# Designing a minibinder against cyclic pyranopterin monophosphate synthase

The target is bacterial cyclic pyranopterin monophosphate synthase.

Target sequence: MADRNILTHLDEHGAARMVDVSAKESTHRQARASGAVIMDPATLDMIISGAASKGDVLATARLAGIMAAKRTGELIPLCHPLGLDAVVVELVPQPPDRILIIATTTTVGRTGVEMEALTAVSVAALTIYDMCKAVDRGMVISEIVLEEKSGGRSGHYRRDAENSS

Starting binder: SDELTEGERERRFQSGVERATALVVNARRRLPSLTEDDMAQVVAEFAENHIAARGDRPRIRAMFDETMEEIREALA

In silico complex, binder last:
Amino acid sequence: MADRNILTHLDEHGAARMVDVSAKESTHRQARASGAVIMDPATLDMIISGAASKGDVLATARLAGIMAAKRTGELIPLCHPLGLDAVVVELVPQPPDRILIIATTTTVGRTGVEMEALTAVSVAALTIYDMCKAVDRGMVISEIVLEEKSGGRSGHYRRDAENSS
Amino acid sequence: SDELTEGERERRFQSGVERATALVVNARRRLPSLTEDDMAQVVAEFAENHIAARGDRPRIRAMFDETMEEIREALA
Repeated sequence: MADRNILTHLDEHGAARMVDVSAKESTHRQARASGAVIMDPATLDMIISGAASKGDVLATARLAGIMAAKRTGELIPLCHPLGLDAVVVELVPQPPDRILIIATTTTVGRTGVEMEALTAVSVAALTIYDMCKAVDRGMVISEIVLEEKSGGRSGHYRRDAENSS
Repeated sequence: SDELTEGERERRFQSGVERATALVVNARRRLPSLTEDDMAQVVAEFAENHIAARGDRPRIRAMFDETMEEIREALA
């Protein structure tokens, strides 16, 4: 078991630490994350039709996701603060009963941007829940996952979703 | 018949773009690192996915830019 490093945010004594990136090269880095909000079909219909009483649910959730990605270093204690070159948050209604959320983040920098993508998805999902909870408290935020990341010394990661059928 | 007329569709489109624009303008006051490109992205994606205004991104951007110019002039 020599030389195994199981966790990257812990030192050899188990205490939390930020990953040191001071020696890393500045490169193009991209990440994509996904998640879903599962709801009653009537709730989805109300969101799609624009009849929700708190205004435009999807626009608000998209904005919240973009804002959250930009604030990830404030929210996740061991993430480096960074500037994002691009944040794209897509919200895709999937009848009968869900909204798919996909976030893609891009930077030129020394650290990966997967936490920014995951945070964007998470906060977009929470925003849908908050805006619709008066009519559907049973909504489920489901399967927030990293789908893909590229750039940096870790190389390319892609979730092996082709075998999930 | 409950079909929307072309005038009713146009009013819904304009109202939706205006609401999304107001949302992003208010958000930028809370997070100054939001760029006008970030804001325009939110407005455009709303229109394409929510109010069925596919293919109107240039018009939506022009409406957003006009609103931002009016705001800048009012603050001058």

All structures and binding changes come from a model's assessment of each variant's interface, not from measurement.

## The binder's first two helices and their connecting loop

Q: Trial 1 applies R30G/L34W to helix 1 and the loop. The starting binder, the initial baseline, is not reliably placed on the target, so its contacts are unknown. What happens?

A: The result is a predicted loss. Placement remains uncertain, so no contact explains it.

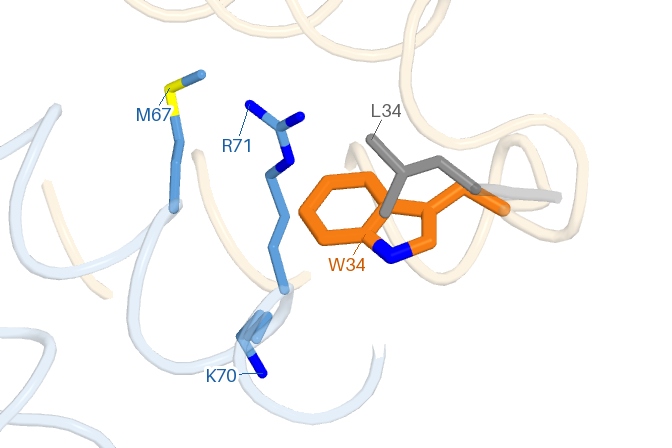
L34W near target Met67, Lys70 and Arg71, with the old binder overlaid on the new pose, the old side chain gray, the new orange and target residues blue. Dashes in these pictures mark polar contacts in a single prediction; the discussion ignores those that don't recur across predictions.

Q: Trial 2, L23Y/L31A, enlarges a helix 1 leucine and shortens a loop leucine, neither with known partners. How does it fare?

A: Predicted binding is weaker, with no dependable structure to show why.

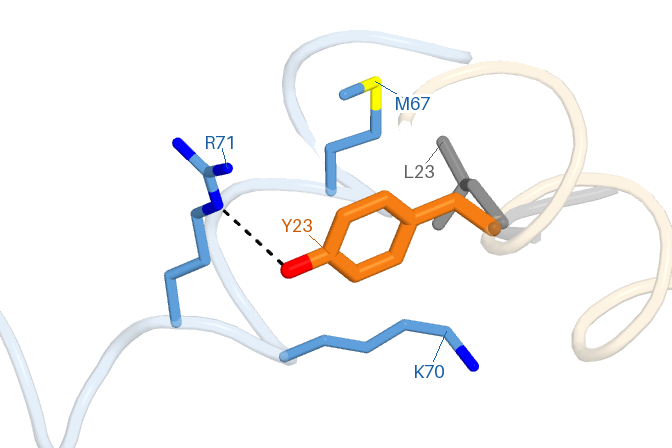
L23Y with target Met67, Lys70 and Arg71, the old binder overlaid on the new pose.

Q: Trial 3, A27M/S33V, adds hydrophobic bulk to helix 1 and the loop. What is the effect?

A: It comes out behind in the prediction, and its position on the target stays unresolved.

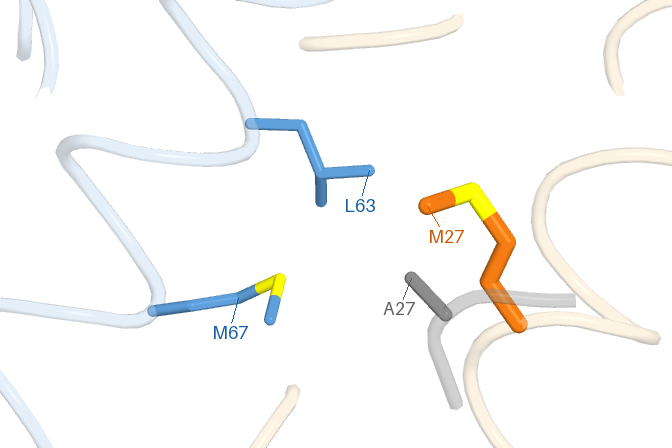
A27M beside target Leu63 and Met67.

Q: Trial 4, L31E/D38W, puts an acid in the loop and trades one in helix 2 for tryptophan. What follows?

A: The predicted effect is negative. Again, the contacts are too uncertain to interpret.

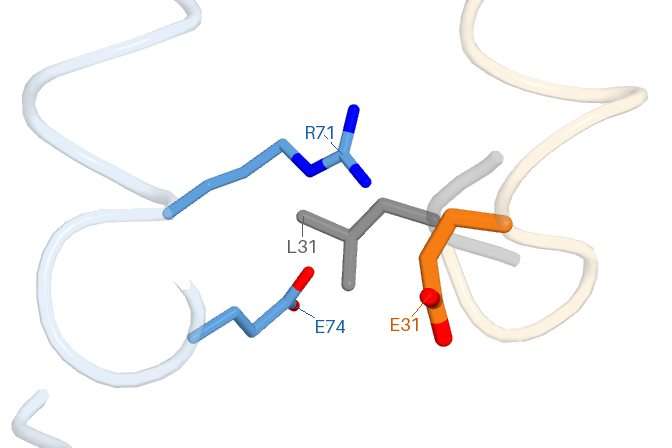
L31E with target Arg71 and Glu74, the old binder overlaid on the new pose.

Q: Trial 5, L23K/E45R, adds positive charge to both helices. How does it compare?

A: The pair is predicted to be deleterious, and no clear binding mode emerges.

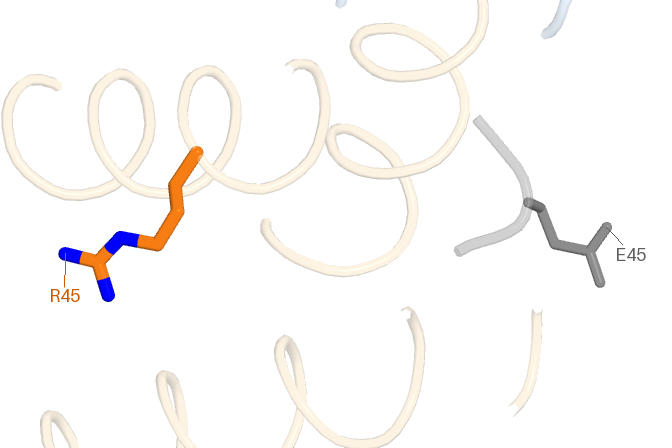
E45R, with the old binder overlaid on the new pose and no target residue close enough to draw.

Q: Trial 6, L31S/F46Y, introduces hydroxyl groups in the loop and helix 2. What results?

A: This is a predicted loss, without a trustworthy structure to explain it. The starting binder remains the baseline.

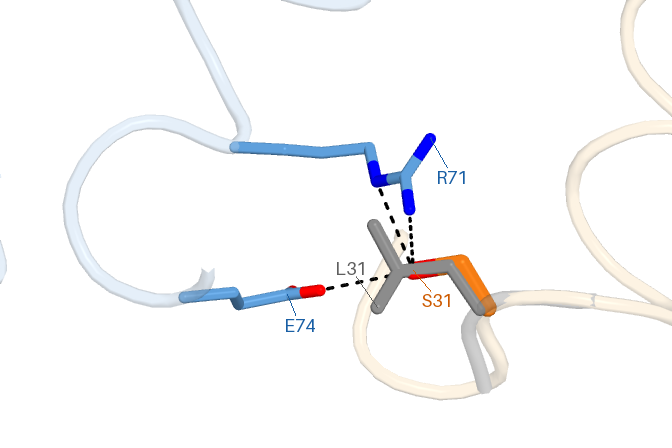
L31S with target Arg71 and Glu74, the old binder overlaid on the new pose.

Q: Trial 7, E45G/F46H, removes an acid and installs a more polar ring in helix 2, where contacts are still unknown. What happens?

A: The predicted gain is large, and this becomes the baseline. The binder now has a defined placement: its His46 hydrogen-bonds to target Asp56, and its Gly45 grazes target Arg62. Removing glutamate may let the helix approach more closely, while histidine can donate a hydrogen bond to a carboxylate, but neither swap is tested alone.

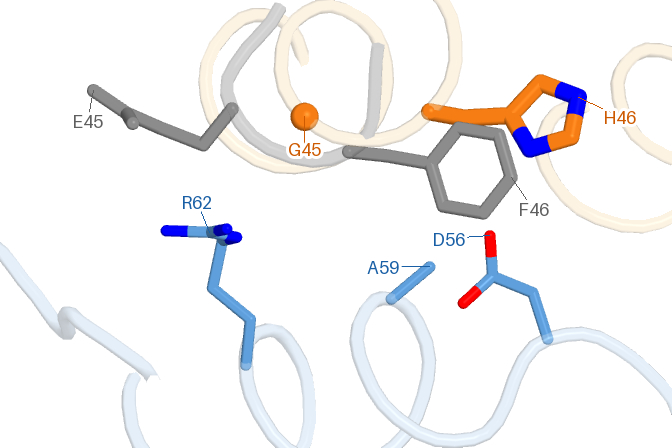
E45G/F46H with target Asp56, Ala59 and Arg62.

## The loop and the face of helix 2

Q: Trial 8 is L31I/V42G. Binder Leu31 rests against target Met67 and Arg71, and binder Val42 against target Ala59 and Leu63. How does it fare?

A: Predicted binding is much weaker. Ile31 keeps the same partners, but Gly42 only brushes target Ala59 and Arg62, although binder His46 picks up contact with Ala59. Losing valine's hydrophobic packing, and perhaps some helix stability, is the likelier cause.

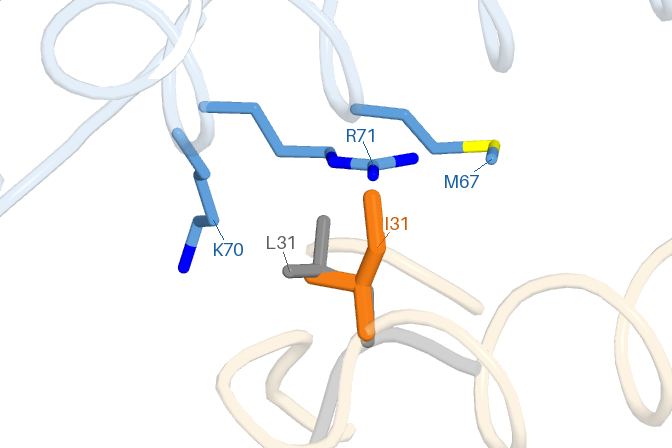
L31I with target Met67, Lys70 and Arg71.

Q: Trial 9 is L31Q/S33D. In the binder's loop, Leu31 touches target Met67 and Arg71, while Ser33 makes a backbone hydrogen bond to target Lys70. What is the effect?

A: The pair is predicted to be roughly neutral and is not kept. Gln31 retains the packing and hydrogen-bonds to Arg71 and the Met67 backbone. Asp33 keeps the backbone bond and lies against Lys70. The added polar contacts may only repay the cost of shedding water.

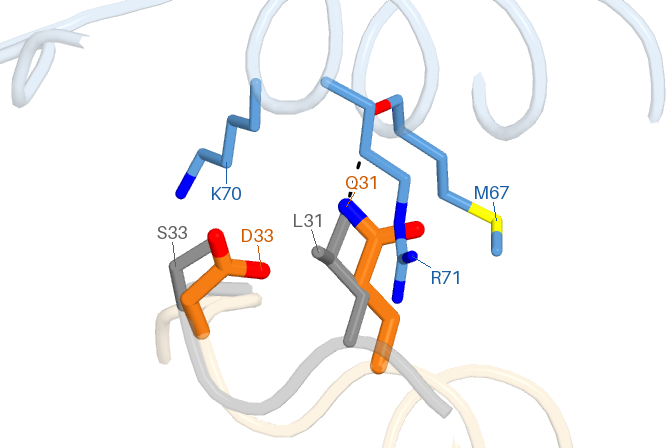
L31Q/S33D with target Met67, Lys70 and Arg71.

Q: Trial 10 is T35E/Q41V. Binder Thr35 skims target Lys70. Binder Gln41 lies against target Arg62 and Val88 and hydrogen-bonds to the backbone of target Val87 and Val89. What follows?

A: The variant comes out behind in the prediction. Glu35 stays peripheral, Val41 makes only glancing contact with target Arg62, Ile66 and Val87, and binder Val42 loses its packing against target Ala59. Short, nonpolar valine cannot replace glutamine's bonds to the target strand, which probably explains the loss.

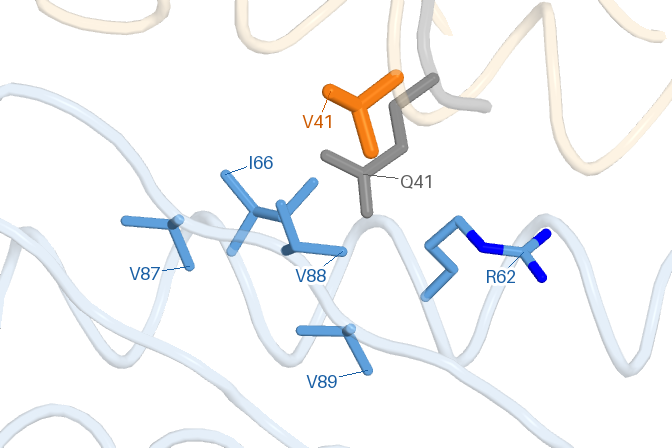
Q41V with target Arg62, Ile66, Val87, Val88 and Val89.

Q: Trial 11 is N49Q/D65E. Binder Asn49 just reaches target Leu58, and Asp65, in binder helix 3, has no persistent target contact. How does it compare?

A: Predicted binding is much stronger, and both swaps enter the baseline. Gln49 settles against Leu58 and hydrogen-bonds to the backbone of target Ile47, while Glu65 still lacks a steady partner. Glutamine's extra methylene plausibly brings its amide within reach, though an indirect contribution from Glu65 cannot be excluded.

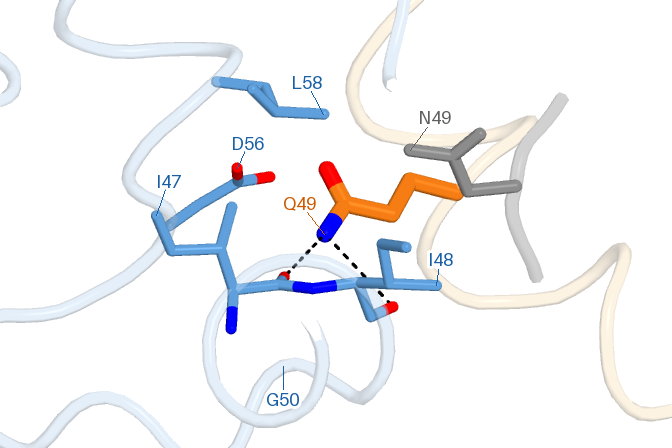
N49Q with target Ile47, Ile48, Gly50, Asp56 and Leu58.

## Helix 1 and its neighbours along the target helix

Q: Trial 12 is R30L/L31E. Binder Arg30 makes a backbone hydrogen bond to target Arg71, despite their like charges, and binder Leu31 contacts target Met67 and Arg71. What results?

A: A large predicted loss follows. Glu31 keeps the Met67 contact and forms a salt bridge with Arg71, but Leu30 hardly meets that arginine. Binder Ala27 also loses its packing against Met67, and binder Gln49 its bond to target Ile47. These scattered changes suggest a shift in fit that better charge pairing cannot offset.

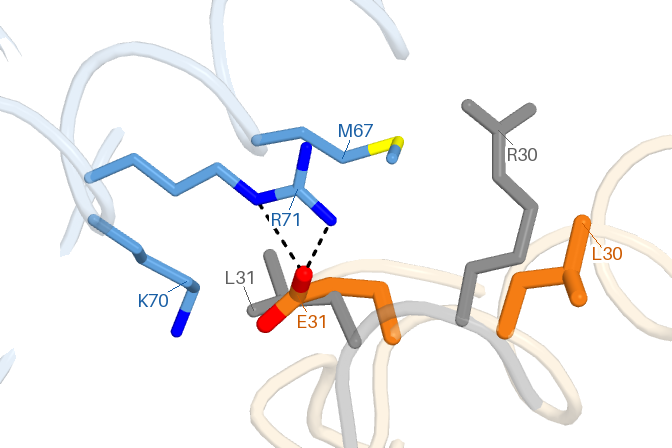
R30L/L31E with target Met67, Lys70 and Arg71.

Q: Trial 13 is A27G/H46F. Binder Ala27 sits against target Leu63 and Met67, while binder His46 touches and hydrogen-bonds to target Asp56. What happens?

A: The predicted effect is positive, and both swaps are carried forward. Gly27 keeps only faint contact with Leu63 and Met67, Phe46 lies against target Asp56 and Ala59, and binder Arg19 gains a salt bridge to Asp56. The helices may settle so that arginine satisfies the acid while phenylalanine supplies packing. Histidine is dispensable here, which hints that Gly45 matters in trial 7.

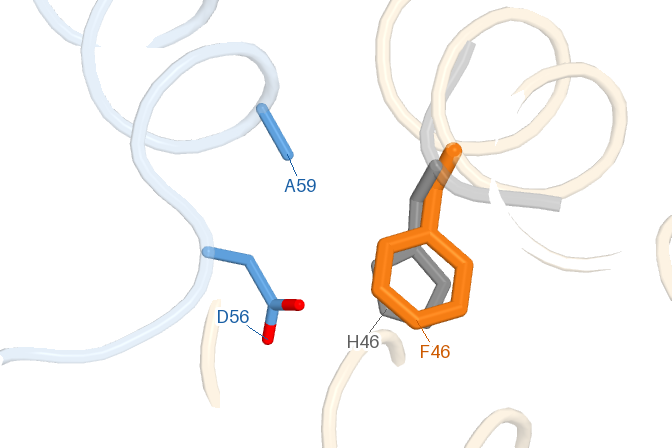
H46F with target Asp56 and Ala59.

Q: Trial 14 is R30E/L31Y. Binder Arg30 has its backbone bond to target Arg71, and binder Leu31 nestles among target Met67, Lys70 and Arg71. How does it fare?

A: It comes out far behind in the prediction. Tyr31 keeps those partners and hydrogen-bonds to the Lys70 backbone, and binder Leu34 gains contact with target Leu63, but Glu30 disengages. As in trial 12, replacing Arg30 is a plausible cause, although both trials also alter position 31.

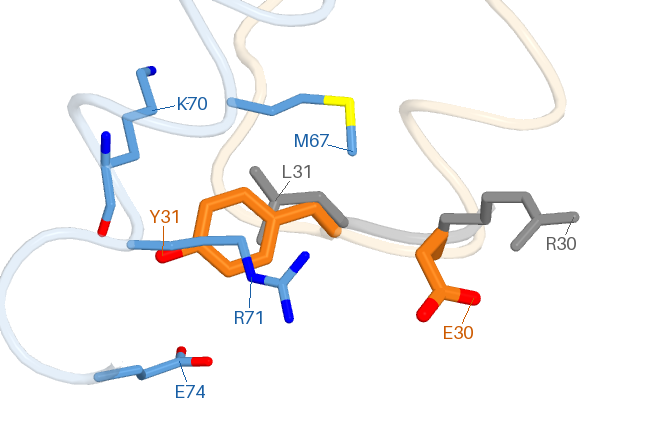
R30E/L31Y with target Met67, Lys70, Arg71 and Glu74.

## The ends of helix 2 and the adjoining loop

Q: Trial 15 is D38N/F46E. Binder Asp38 touches target Ile66 and forms a salt bridge with target Lys70, while binder Phe46 covers target Asp56 and Ala59. What is the effect?

A: The pair is predicted to be strongly deleterious, and the binder can no longer be placed reliably. Asparagine lacks the charge for the salt bridge, and glutamate may be repelled by Asp56. Either or both could be responsible.

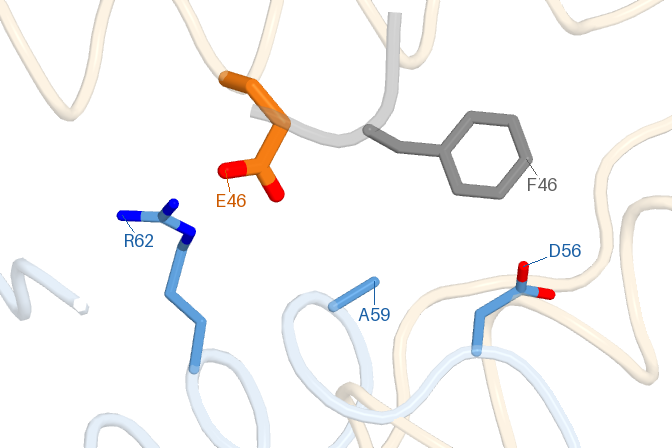
F46E with target Asp56, Ala59 and Arg62, the variant overlaid on the earlier design's pose.

Q: Trial 16 is D38T/Q49V. Binder Asp38 engages target Ile66 and Lys70, and binder Gln49 now hydrogen-bonds to the backbone of target Ile47 and Ile48. What follows?

A: Predicted binding is far weaker, and the placement becomes uncertain. Threonine has no charge and valine no amide, so polar anchors at both ends of the helix are probably lost. Both are also beta-branched, which tends to disfavor helices. Their separate effects are unknown.

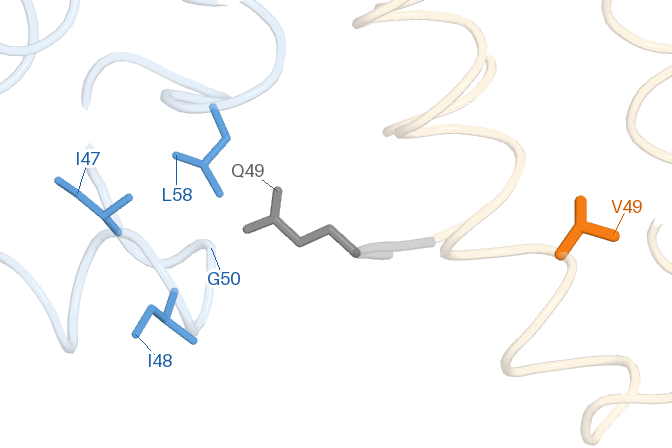
Q49V with target Ile47, Ile48, Gly50 and Leu58, the variant overlaid on the earlier design's pose.

Q: Trial 17 is A22K/L31S. Ala22, in binder helix 1, has no lasting target contact, whereas binder Leu31 meets target Met67, Lys70 and Arg71. How does it compare?

A: Predicted binding is essentially unchanged, so the baseline stands. Lys22 finds no steady partner, Ser31 retains only Met67, and binder Leu34 gains packing against target Ile66. The loop may adjust to compensate for the smaller side chain.

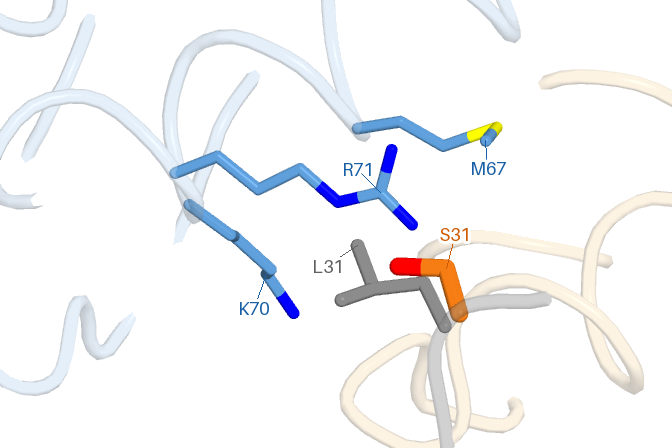
L31S with target Met67, Lys70 and Arg71.

## The whole interface

The best design comes from trial 13: SDELTEGERERRFQSGVERATALVVNGRRRLPSLTEDDMAQVVAGFAEQHIAARGDRPRIRAMFEETMEEIREALA

It carries A27G/E45G/N49Q/D65E, with position 46 back at the original phenylalanine. It comes out far ahead of the start in the prediction, and its interface is modelled with confidence.

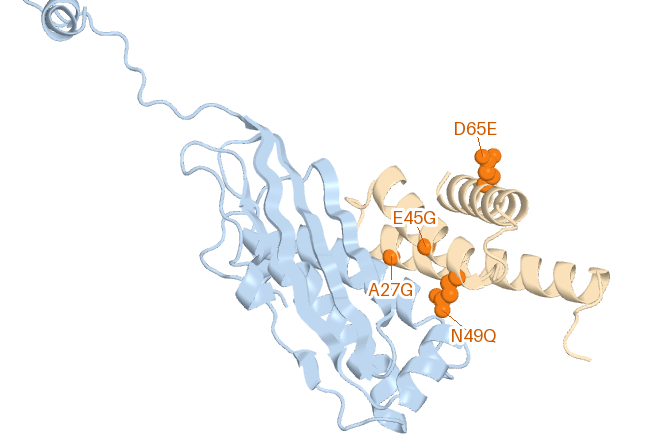
The final complex, with the target pale blue, the binder pale orange and side chains that differ from the start as orange spheres.

The predictions favor a binder whose helix 2 combines polar anchors with hydrophobic packing. The anchors are an acid at 38 for target Lys70, glutamine at 41 for the backbone of target Val87 and Val89, and glutamine at 49 for the backbone of target Ile47 and Ile48. Binder Val42 and Phe46, with Leu23 from helix 1, cover the target surface around Ala59 and Leu63. Glycines at binder positions 27 and 45 accompany predicted gains, though neither is tested alone.

The favored design also pairs binder Arg19 with target Asp56, keeps backbone bonds from binder Arg30 and Ser33 to target Arg71 and Lys70 respectively, and rests binder Leu31 and Leu34 against target Met67. Once the binder is well placed, position 31 appears to tolerate glutamine or serine, but extra polar contacts there bring no evident benefit.

Although the evidence comes from paired swaps, the predictions argue against replacing binder Arg30, neutralizing Asp38, stripping the side chain from Val42, trading either anchoring glutamine for valine, or putting an acid at 46 beside target Asp56.